The starting design is an antibody Fv modelled against a cupin from a bacterium of the Terrabacteria group. It sits across several strands and adjoining loops of the target, using all three VH CDRs and the first and third of VL.

Target, possibly one domain of the protein: MIARLALERSPERSLRDAGLNPQRWSAGPHAVFAPHSHAHNKRLFVLRGRIRFNDEWLEAPDGIRIPAGFEHSAVAGDHGVECIEAFEERR

Starting design: VH: EVQLVESGGGLVQPGGSLRLSCAASGFTFSDSRMTWVRQAPGKGLEWIGYINGYSGRTYYASWAKSRSTISRDTSKNTVYLQMGSLRAEDMAVYYCARSESLGGRGIDAWGQGTTVTVSS VL: AIRMTQSPSSFSASTGDRVTITCQASESIDDDLSWYQQKPGKAPKLLIYYATTLESGVPSRFSGSGSGTDFTLTISSLQPEDFATYYCAQNFYYGTVDLVFGGGTKVEIK

A model of the two together, with the target as the first chain:
Amino acid sequence: MIARLALERSPERSLRDAGLNPQRWSAGPHAVFAPHSHAHNKRLFVLRGRIRFNDEWLEAPDGIRIPAGFEHSAVAGDHGVECIEAFEERR
Amino acid sequence: EVQLVESGGGLVQPGGSLRLSCAASGFTFSDSRMTWVRQAPGKGLEWIGYINGYSGRTYYASWAKSRSTISRDTSKNTVYLQMGSLRAEDMAVYYCARSESLGGRGIDAWGQGTTVTVSS
Amino acid sequence: AIRMTQSPSSFSASTGDRVTITCQASESIDDDLSWYQQKPGKAPKLLIYYATTLESGVPSRFSGSGSGTDFTLTISSLQPEDFATYYCAQNFYYGTVDLVFGGGTKVEIK
């Protein structure tokens, strides 16, 4: 299941301190991300705006962990969204 | 127009607590990040924490985490700060302030502040 | 939390002078820096955000520059209403949750 992440200072710092390689991206208002899954766990934080993952709205600086194989979809909010994310290495 | 009006300041005893209110109007509360900042006499600005208007999620300065609670009442467009275990260094003007959670601008609206005095 | 170091702590100047105030972050914050002006007995007022963008209604004699760790606020020709204390702070743009203001720079009449 998608899990909420705690944040101590900043999204990018949190991801880099975990040894991950974060990448930023943005999307325009109401952008749709079709249902899909990933082979690896993913951590994602919202930097600006809002985005809904499945049934859950996120806003800056909310963060989530999406498990490997977990199907998810998303829709950007009325003002678009900017996110930062990183994939975890599998064991 | 944006208005932020703090209240609840006054004299408190060491070891006591404060409960401040900030009545907000003139903007969409759910699109805002409501922030508390304080300033001790003759000193600089010190960030306490913020609450997101949409989610109600809170974040605090490291020094404030253990004894501060920021909350809100969306039906009244009001943000609260409760802080316990007060000490002399907590004597300050406490400001309520706003930034847009969607845009990332700085703190663009400030109240006039409410003064908390901690007796010796 | 990061450290925000402002220089100088105070500054004596005359009307018409060019004033420069600096702010240094202990680690890179990209352009996520704001400048505030505060007059005695008043709440702070936002002057500049994203390091260089003037807030609406702020006179063009104010300008901001820098990115990463080193930032500068410049007043090109100091006016009587500009005698105040100036603060830098990291903004919320990149999701920061443990903010620190700089120590402030007081601009005084010479």
């Amino acid at each position: 299941m998608i899990a909420r992440l705690a944040l101590e200072r900043s999204p990018e710092r949190s991801l880099r301190d975990a040894g991950l390689n974060p990448q930023r991206w943005s999307a325009g208002p109401h952008a749709v991300f079709a249902p899909h899954s990933h082979a690896h766990n993913k951590r994602l934080f919202v930097l600006r705006g809002r985005i809904r993952f499945n049934d859950e709205w996120l806003e800056a600086p909310d963060g989530i962990r999406i498990p490997a194989g977990f199907e998810h979809s998303a829709v950007a909010g009325d003002h678009g969204v900017e996110c930062i994310e990183a994939f975890e290495e599998r064991r | 127009e944006v208005q932020l009006v703090e209240s609840g300041g006054g004299l408190v005893q060491p070891g006591g607590s404060l409960r401040l209110s900030c009545a907000a109007s003139g903007f969409t509360f759910s699109d805002s990040r409501m922030t508390w900042v304080r300033q001790a006499p003759g000193k600089g600005l010190e960030w306490i924490g913020y609450i997101n208007g949409y989610s109600g999620r809170t974040y605090y300065a490291s020094w404030a985490k253990s004894r501060s609670t920021i909350s809100r009442d969306t039906s009244k467009n009001t943000v609260y700060l409760q802080m316990g275990s007060l000490r002399a260094e907590d004597m300050a003007v406490y400001y309520c302030a706003r930034s847009e959670s969607l845009g990332g601008r700085g703190i663009d609206a400030w109240g006039q502040g409410t003064t908390v005095t901690v007796s010796s | 939390a990061i450290r925000m170091t402002q220089s100088p702590s105070s500054f004596s100047a005359s009307t018409g002078d060019r004033v420069t105030i600096t702010c240094q972050a202990s680690e890179s914050i990209d352009d996520d820096l704001s400048w505030y002006q505060q007059k005695p007995g008043k709440a702070p007022k936002l002057l500049i955000y994203y390091a260089t963008t003037l807030e609406s209604g702020v006179p063009s004699r104010f300008s901001g520059s820098g990115s990463g760790t080193d930032f500068t606020l410049t007043i090109s020709s100091l006016q009587p209403e500009d005698f105040a204390t100036y603060y830098c702070a990291q903004n919320f743009y990149y999701g920061t949750v443990d903010l620190v203001f700089g120590g402030g720079t007081k601009v005084e009449i010479k």

Residues are numbered sequentially along each chain. VH Asn52, Tyr54 and Ser55 gather around target Glu59, while VH Ser30, Asp31, Tyr54 and Leu102 meet target Arg50. VL Tyr94 rests on target Arg24, and VL Val97 lies against target Leu7, Arg9 and Pro61. However plausible they seem, these structures and all the binding effects below are computed, not measured.

The first mutant combines VH serine 30 to tyrosine with VL glycine 95 to lysine, and is predicted to bind far more weakly than the starting design. The serine's backbone hydrogen-bonds to target Arg50, and the glycine skims target Leu7, Arg9, Pro11, Leu47 and Pro61. The mutant cannot be placed reliably. Lysine may crowd that surface, though either mutation could be responsible.

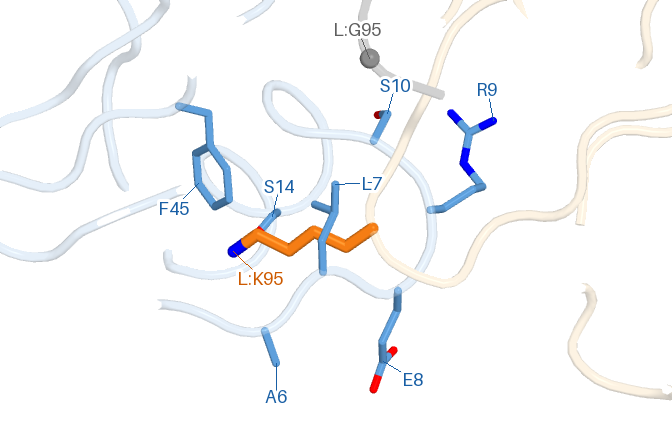
VL glycine 95 to lysine, overlaid on the earlier pose near target Leu7, Glu8 and Arg9, with the old residue gray, the new orange and the target blue. Throughout, dashed lines are the polar contacts of just the one model drawn; the description keeps to bonds found in a majority of the models.

With VH leucine 102 to isoleucine and VL isoleucine 29 to serine, predicted affinity is lower. The leucine lies against target Gly49, Arg50 and His79, whereas VL Ile29 has no lasting target contact. The new pose is uncertain; altered branching may spoil the fit, or serine may support CDR-L1 less well.

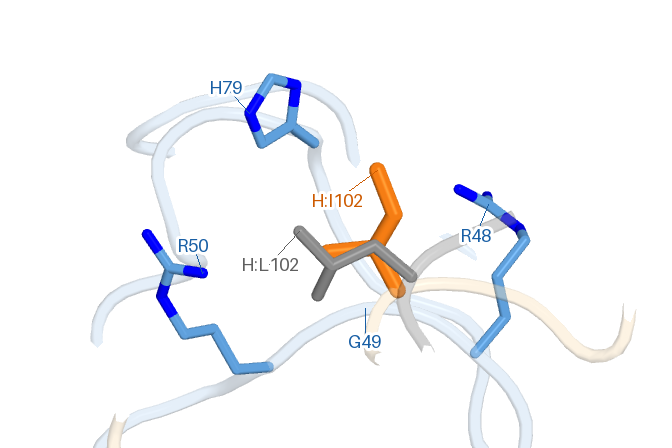
VH leucine 102 to isoleucine, beside target Gly49, Arg50 and His79.

Changing VH arginine 57 to threonine lowers predicted affinity. The arginine forms a salt bridge with target Asp62, despite lying near the positive target Arg4. Threonine holds on to neither, and a salt bridge between VL Asp30 and target Arg24 also disappears. A short side chain seems unable to reach this patch.

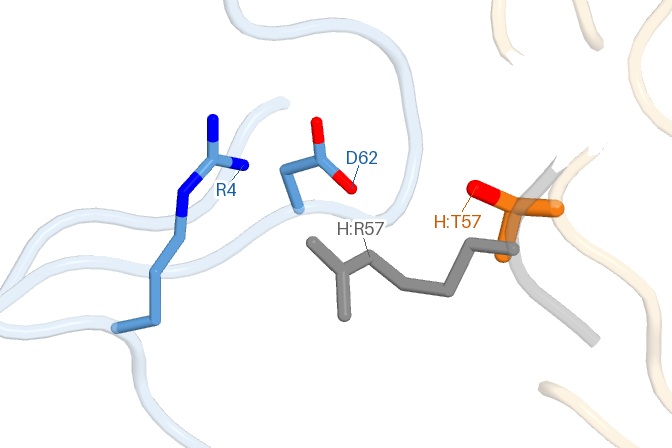
VH arginine 57 to threonine, with target Arg4 and Asp62.

A mutant carrying VH methionine 34 to isoleucine and VL tyrosine 94 to glycine is predicted to bind much more weakly. No dependable pose emerges. Glycine removes the ring that covers target Arg24 and may loosen CDR-L3. The methionine has no regular contact with the target, but an indirect effect remains possible.

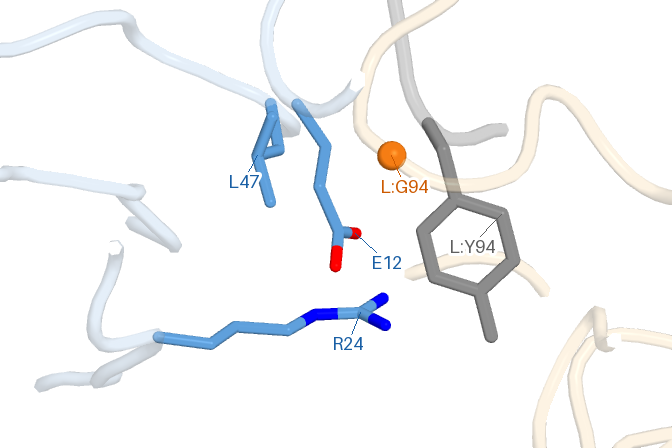
VL tyrosine 94 to glycine, near target Glu12, Arg24 and Leu47.

Pairing VH aspartate 31 to serine with VL aspartate 30 to asparagine gives far lower predicted affinity. These aspartates form salt bridges with target Arg50 and Arg24 respectively, although the VL residue also lies near the negative target Glu12. Both charges go at once and the pose is unresolved, so neither bridge is shown to be essential.

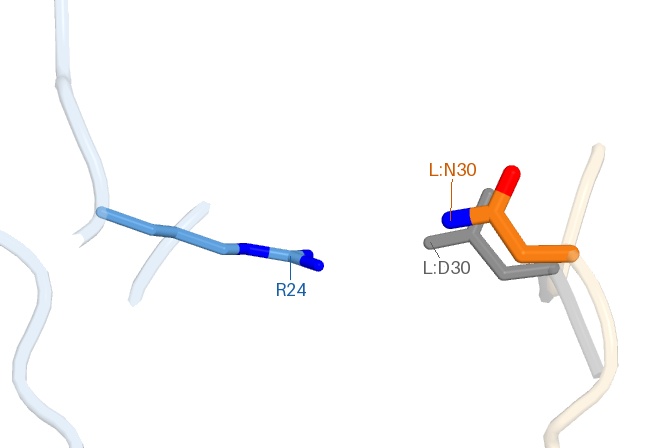
VL aspartate 30 to asparagine, overlaid on the earlier pose beside target Arg24.

For VH tyrosine 54 to alanine together with VL aspartate 98 to leucine, predicted affinity drops steeply. The tyrosine spans target Arg50, Trp57 and Glu59, while the aspartate only grazes target Glu8 and Arg9. Loss of the broad ring is the likelier cause, though the mutant yields no trustworthy structure to confirm it.

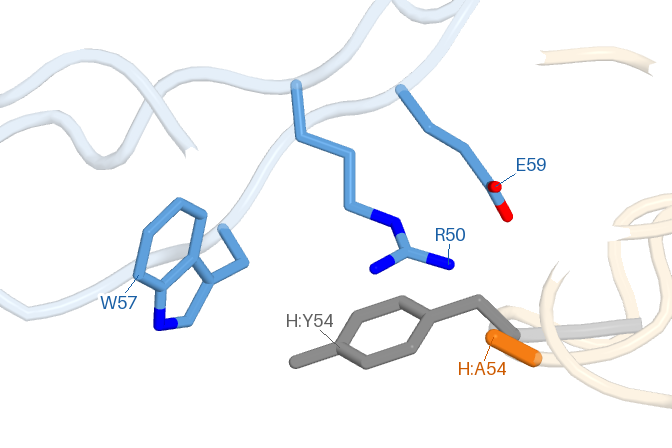
VH tyrosine 54 to alanine, overlaid on the earlier pose with target Arg50, Trp57 and Glu59.

The single mutant VL glycine 95 to tryptophan is predicted to bind far more weakly. Glycine lets CDR-L3 pass close to target Leu7, Arg9 and Pro61, and with an indole there the Fv finds no settled position. Together with the lysine mutant, this suggests little room for a large side chain.

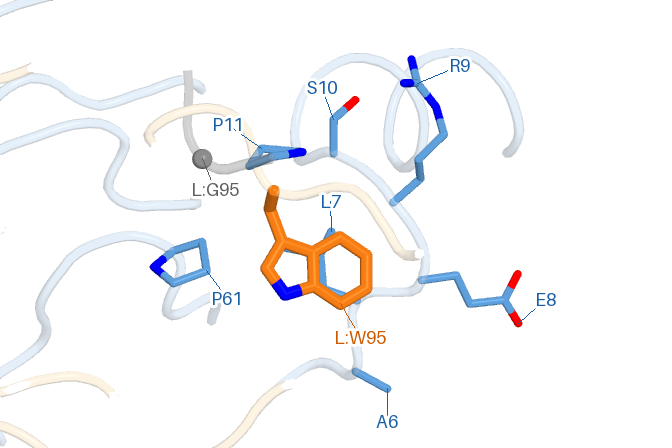
VL glycine 95 to tryptophan, overlaid on the earlier pose among target Leu7, Arg9, Pro11 and Pro61.

VH aspartate 31 to glycine makes predicted affinity much lower. The carboxylate that pairs with target Arg50 is gone, and the binding mode becomes unclear. Glycine also frees the backbone, so the cost could lie in the shape of CDR-H1 rather than its charge.

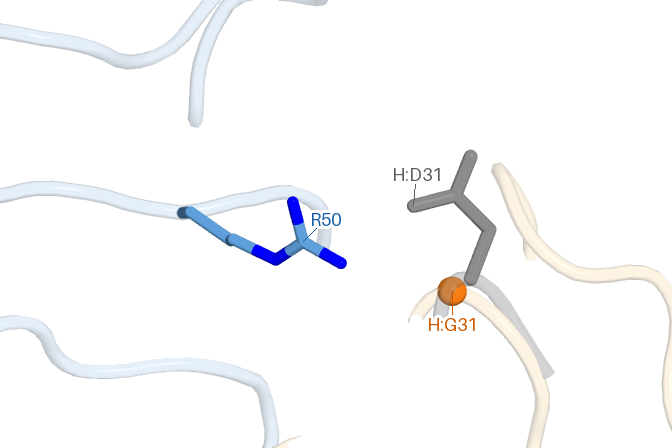
VH aspartate 31 to glycine, overlaid on the earlier pose beside target Arg50.

When VL isoleucine 29 to glycine accompanies VL threonine 96 to asparagine, the Fv is predicted to bind far more weakly. The isoleucine makes no consistent target contact and the threonine merely brushes target Arg9, so the contacts explain little, and the mutant has no reliable pose. A change in the shape of either loop is one possibility.

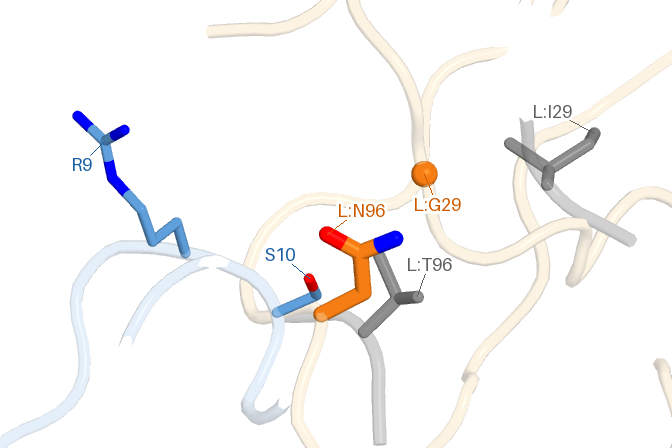
VL threonine 96 to asparagine and VL isoleucine 29 to glycine, with target Arg9 and Ser10.

VH aspartate 31 to threonine makes predicted affinity higher, and this mutant replaces the starting design as the current lead. Threonine itself keeps no steady hold on the target. Besides the salt bridge to target Arg50, the design loses hydrogen bonds from VH Ser30 to target Arg50 and from the VH Ser55 side chain to target Glu59, and the bridge from VH Arg57 to target Asp62. In exchange, VH Tyr50 meets target Pro61, VH Asn52 hydrogen-bonds to target Asp62, and the VH Gly53 backbone bonds to target Glu59. Unlike glycine or serine, branched threonine may preserve the loop's shape while letting CDR-H2 settle differently.

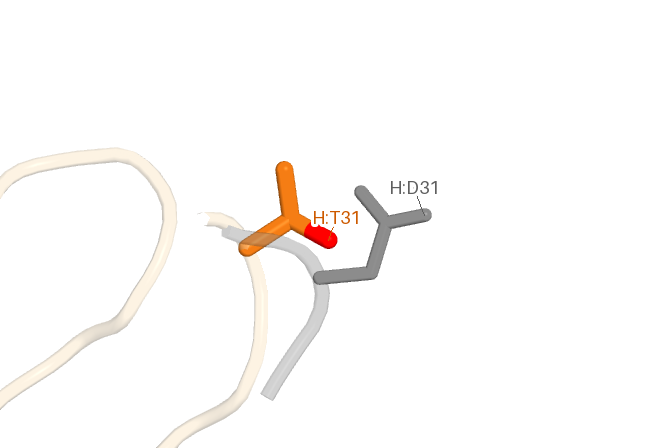
VH aspartate 31 to threonine, with the earlier binder overlaid on the new pose and no target residue near enough to draw.

With VH asparagine 52 to glutamine, predicted affinity is far lower than that of the current lead. Both amides lie against target Glu59 and hydrogen-bond to target Asp62 and the Ala60 backbone. The neighbours change, however: VH Gly53 and Tyr54 lose their backbone bonds to target Glu59, and the tyrosine no longer rests on it. The extra methylene probably pushes the loop away. New contacts from VL Asp30 to target Arg24, and from VL Asp31 and Tyr50 to target Arg48, do not compensate.

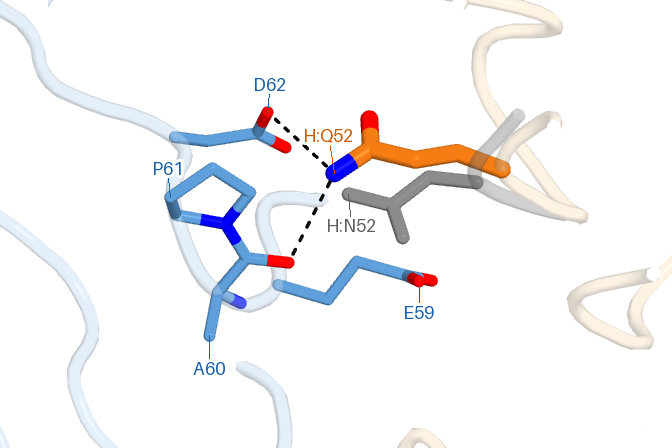
VH asparagine 52 to glutamine, with target Glu59, Ala60, Pro61 and Asp62.

A mutant combining VH arginine 57 to tryptophan with VH glycine 103 to methionine is predicted to bind more tightly and becomes the current lead, retaining VH Thr31. The arginine lies against target Arg4 and Asp62 and bonds to the backbone of target Gly63, but brings two positive charges together. Tryptophan removes that repulsion and covers target Arg4, Leu58, Asp62 and Gly63, while the VH Thr58 backbone gains a hydrogen bond to target Arg4. The glycine only grazes target Arg48, and methionine does little more, brushing target His79 as well. The contacts point to tryptophan, but the two contributions are not separated.

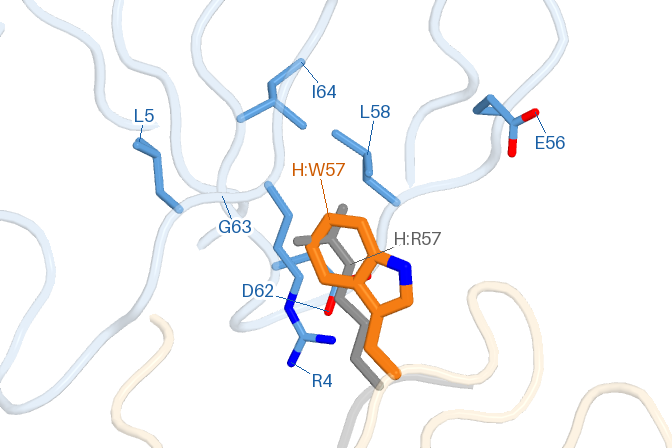
VH arginine 57 to tryptophan, among target Arg4, Leu58, Asp62 and Gly63.

VH tyrosine 54 to tryptophan, together with VL phenylalanine 92 to isoleucine, leaves predicted affinity essentially unchanged, and neither mutation is kept. Like tyrosine, tryptophan covers target Arg50, Trp57 and Glu59, and the backbone bond to the glutamate survives. Isoleucine gives up only a glancing contact with target Leu47. Either aromatic ring appears to serve at VH position 54.

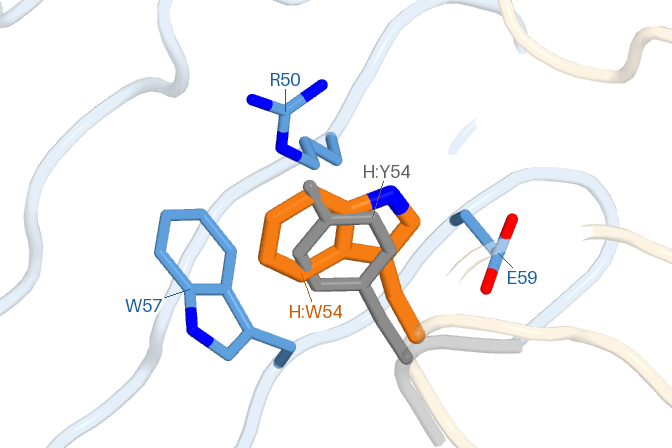
VH tyrosine 54 to tryptophan, with target Arg50, Trp57 and Glu59.

For VH tryptophan 57 to aspartate with VL valine 97 to alanine, predicted affinity is much lower. The indole that covers target Arg4, Leu58, Asp62 and Gly63 is removed, and the side chain resting on target Leu7 is shortened. Aspartate might also repel target Asp62, but with the pose in doubt and two mutations present, the cause stays open.

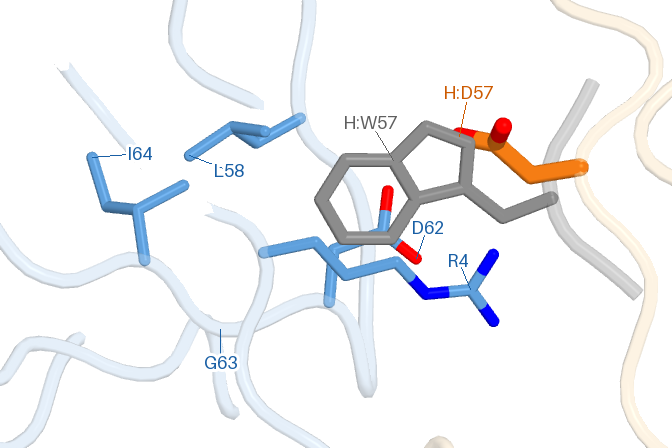
VH tryptophan 57 to aspartate, overlaid on the earlier pose near target Arg4, Leu58 and Asp62.

The mutant VH tyrosine 54 to glutamine is predicted to bind more weakly. Glutamine keeps the contacts with target Arg50 and Trp57 and the backbone bond to target Glu59, but no longer lies against that glutamate. Closer contact between VH Met103 and target His79 does not make up the difference. A flat ring seems to fill this surface better than a slender, flexible chain.

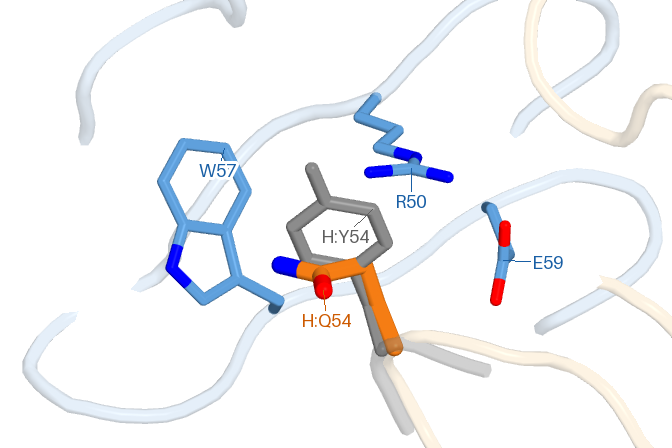
VH tyrosine 54 to glutamine, beside target Arg50, Trp57 and Glu59.

Combining VH glycine 53 to tyrosine with VL aspartate 32 to leucine sharply lowers predicted affinity. The glycine's backbone bond to target Glu59 gives way to a faint touch, and VH Tyr54 also stops resting on that glutamate. Leucine, meanwhile, forfeits the aspartate's salt bridge with target Arg48. Either loss could matter, and a new bridge from VH Lys65 to target Glu8 does not offset them.

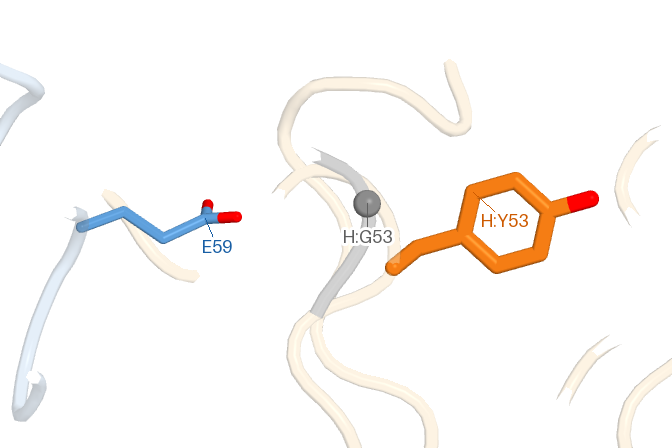
VH glycine 53 to tyrosine, next to target Glu59.

The best design overall carries three VH mutations: aspartate 31 to threonine, arginine 57 to tryptophan and glycine 103 to methionine. It is predicted to bind far more tightly than the starting design, and its interface is modelled with confidence.

Final design: VH: EVQLVESGGGLVQPGGSLRLSCAASGFTFSTSRMTWVRQAPGKGLEWIGYINGYSGWTYYASWAKSRSTISRDTSKNTVYLQMGSLRAEDMAVYYCARSESLMGRGIDAWGQGTTVTVSS VL: AIRMTQSPSSFSASTGDRVTITCQASESIDDDLSWYQQKPGKAPKLLIYYATTLESGVPSRFSGSGSGTDFTLTISSLQPEDFATYYCAQNFYYGTVDLVFGGGTKVEIK

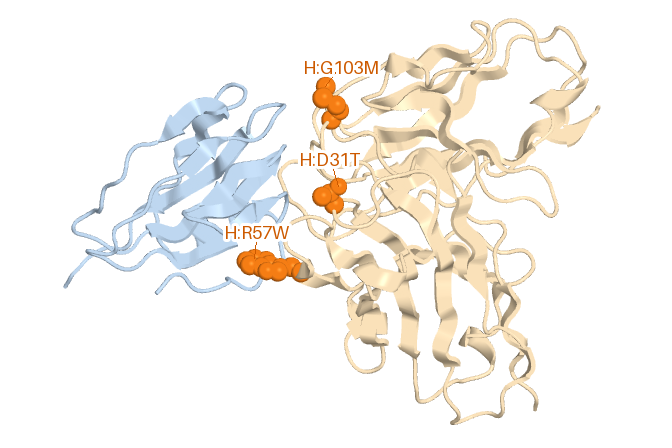
The whole final complex, with the target pale blue, the binder pale orange and the side chains that differ from the start as orange spheres.

The predictions favor a binder whose CDR-H2 fits closely around target Glu59 to Asp62. That means a short amide at VH Asn52 and probably glycine at VH position 53, leaving the backbone free to bond to the glutamate. They favor aromatic rings on either side: tyrosine or tryptophan at VH position 54, over target Arg50 and Trp57, and tryptophan at VH position 57, beside target Arg4, an advantage seen only in company with VH Met103. At VH position 31, threonine is preferred even at the price of a salt bridge.

Around this centre, the predictions support glycine at VL position 95, whose backbone bonds to that of target Leu47 in the final model. Paired mutations suggest, less firmly, keeping VH Leu102 against target Arg50 and His79, VL Tyr94 on target Arg24, VL Val97 on target Leu7 and VL Asp32 opposite target Arg48. The changes they disfavor are bulk at VL position 95, extra length at VH position 52, glycine at VH position 31, loss of the ring at VH position 54 and short polar side chains at VH position 57.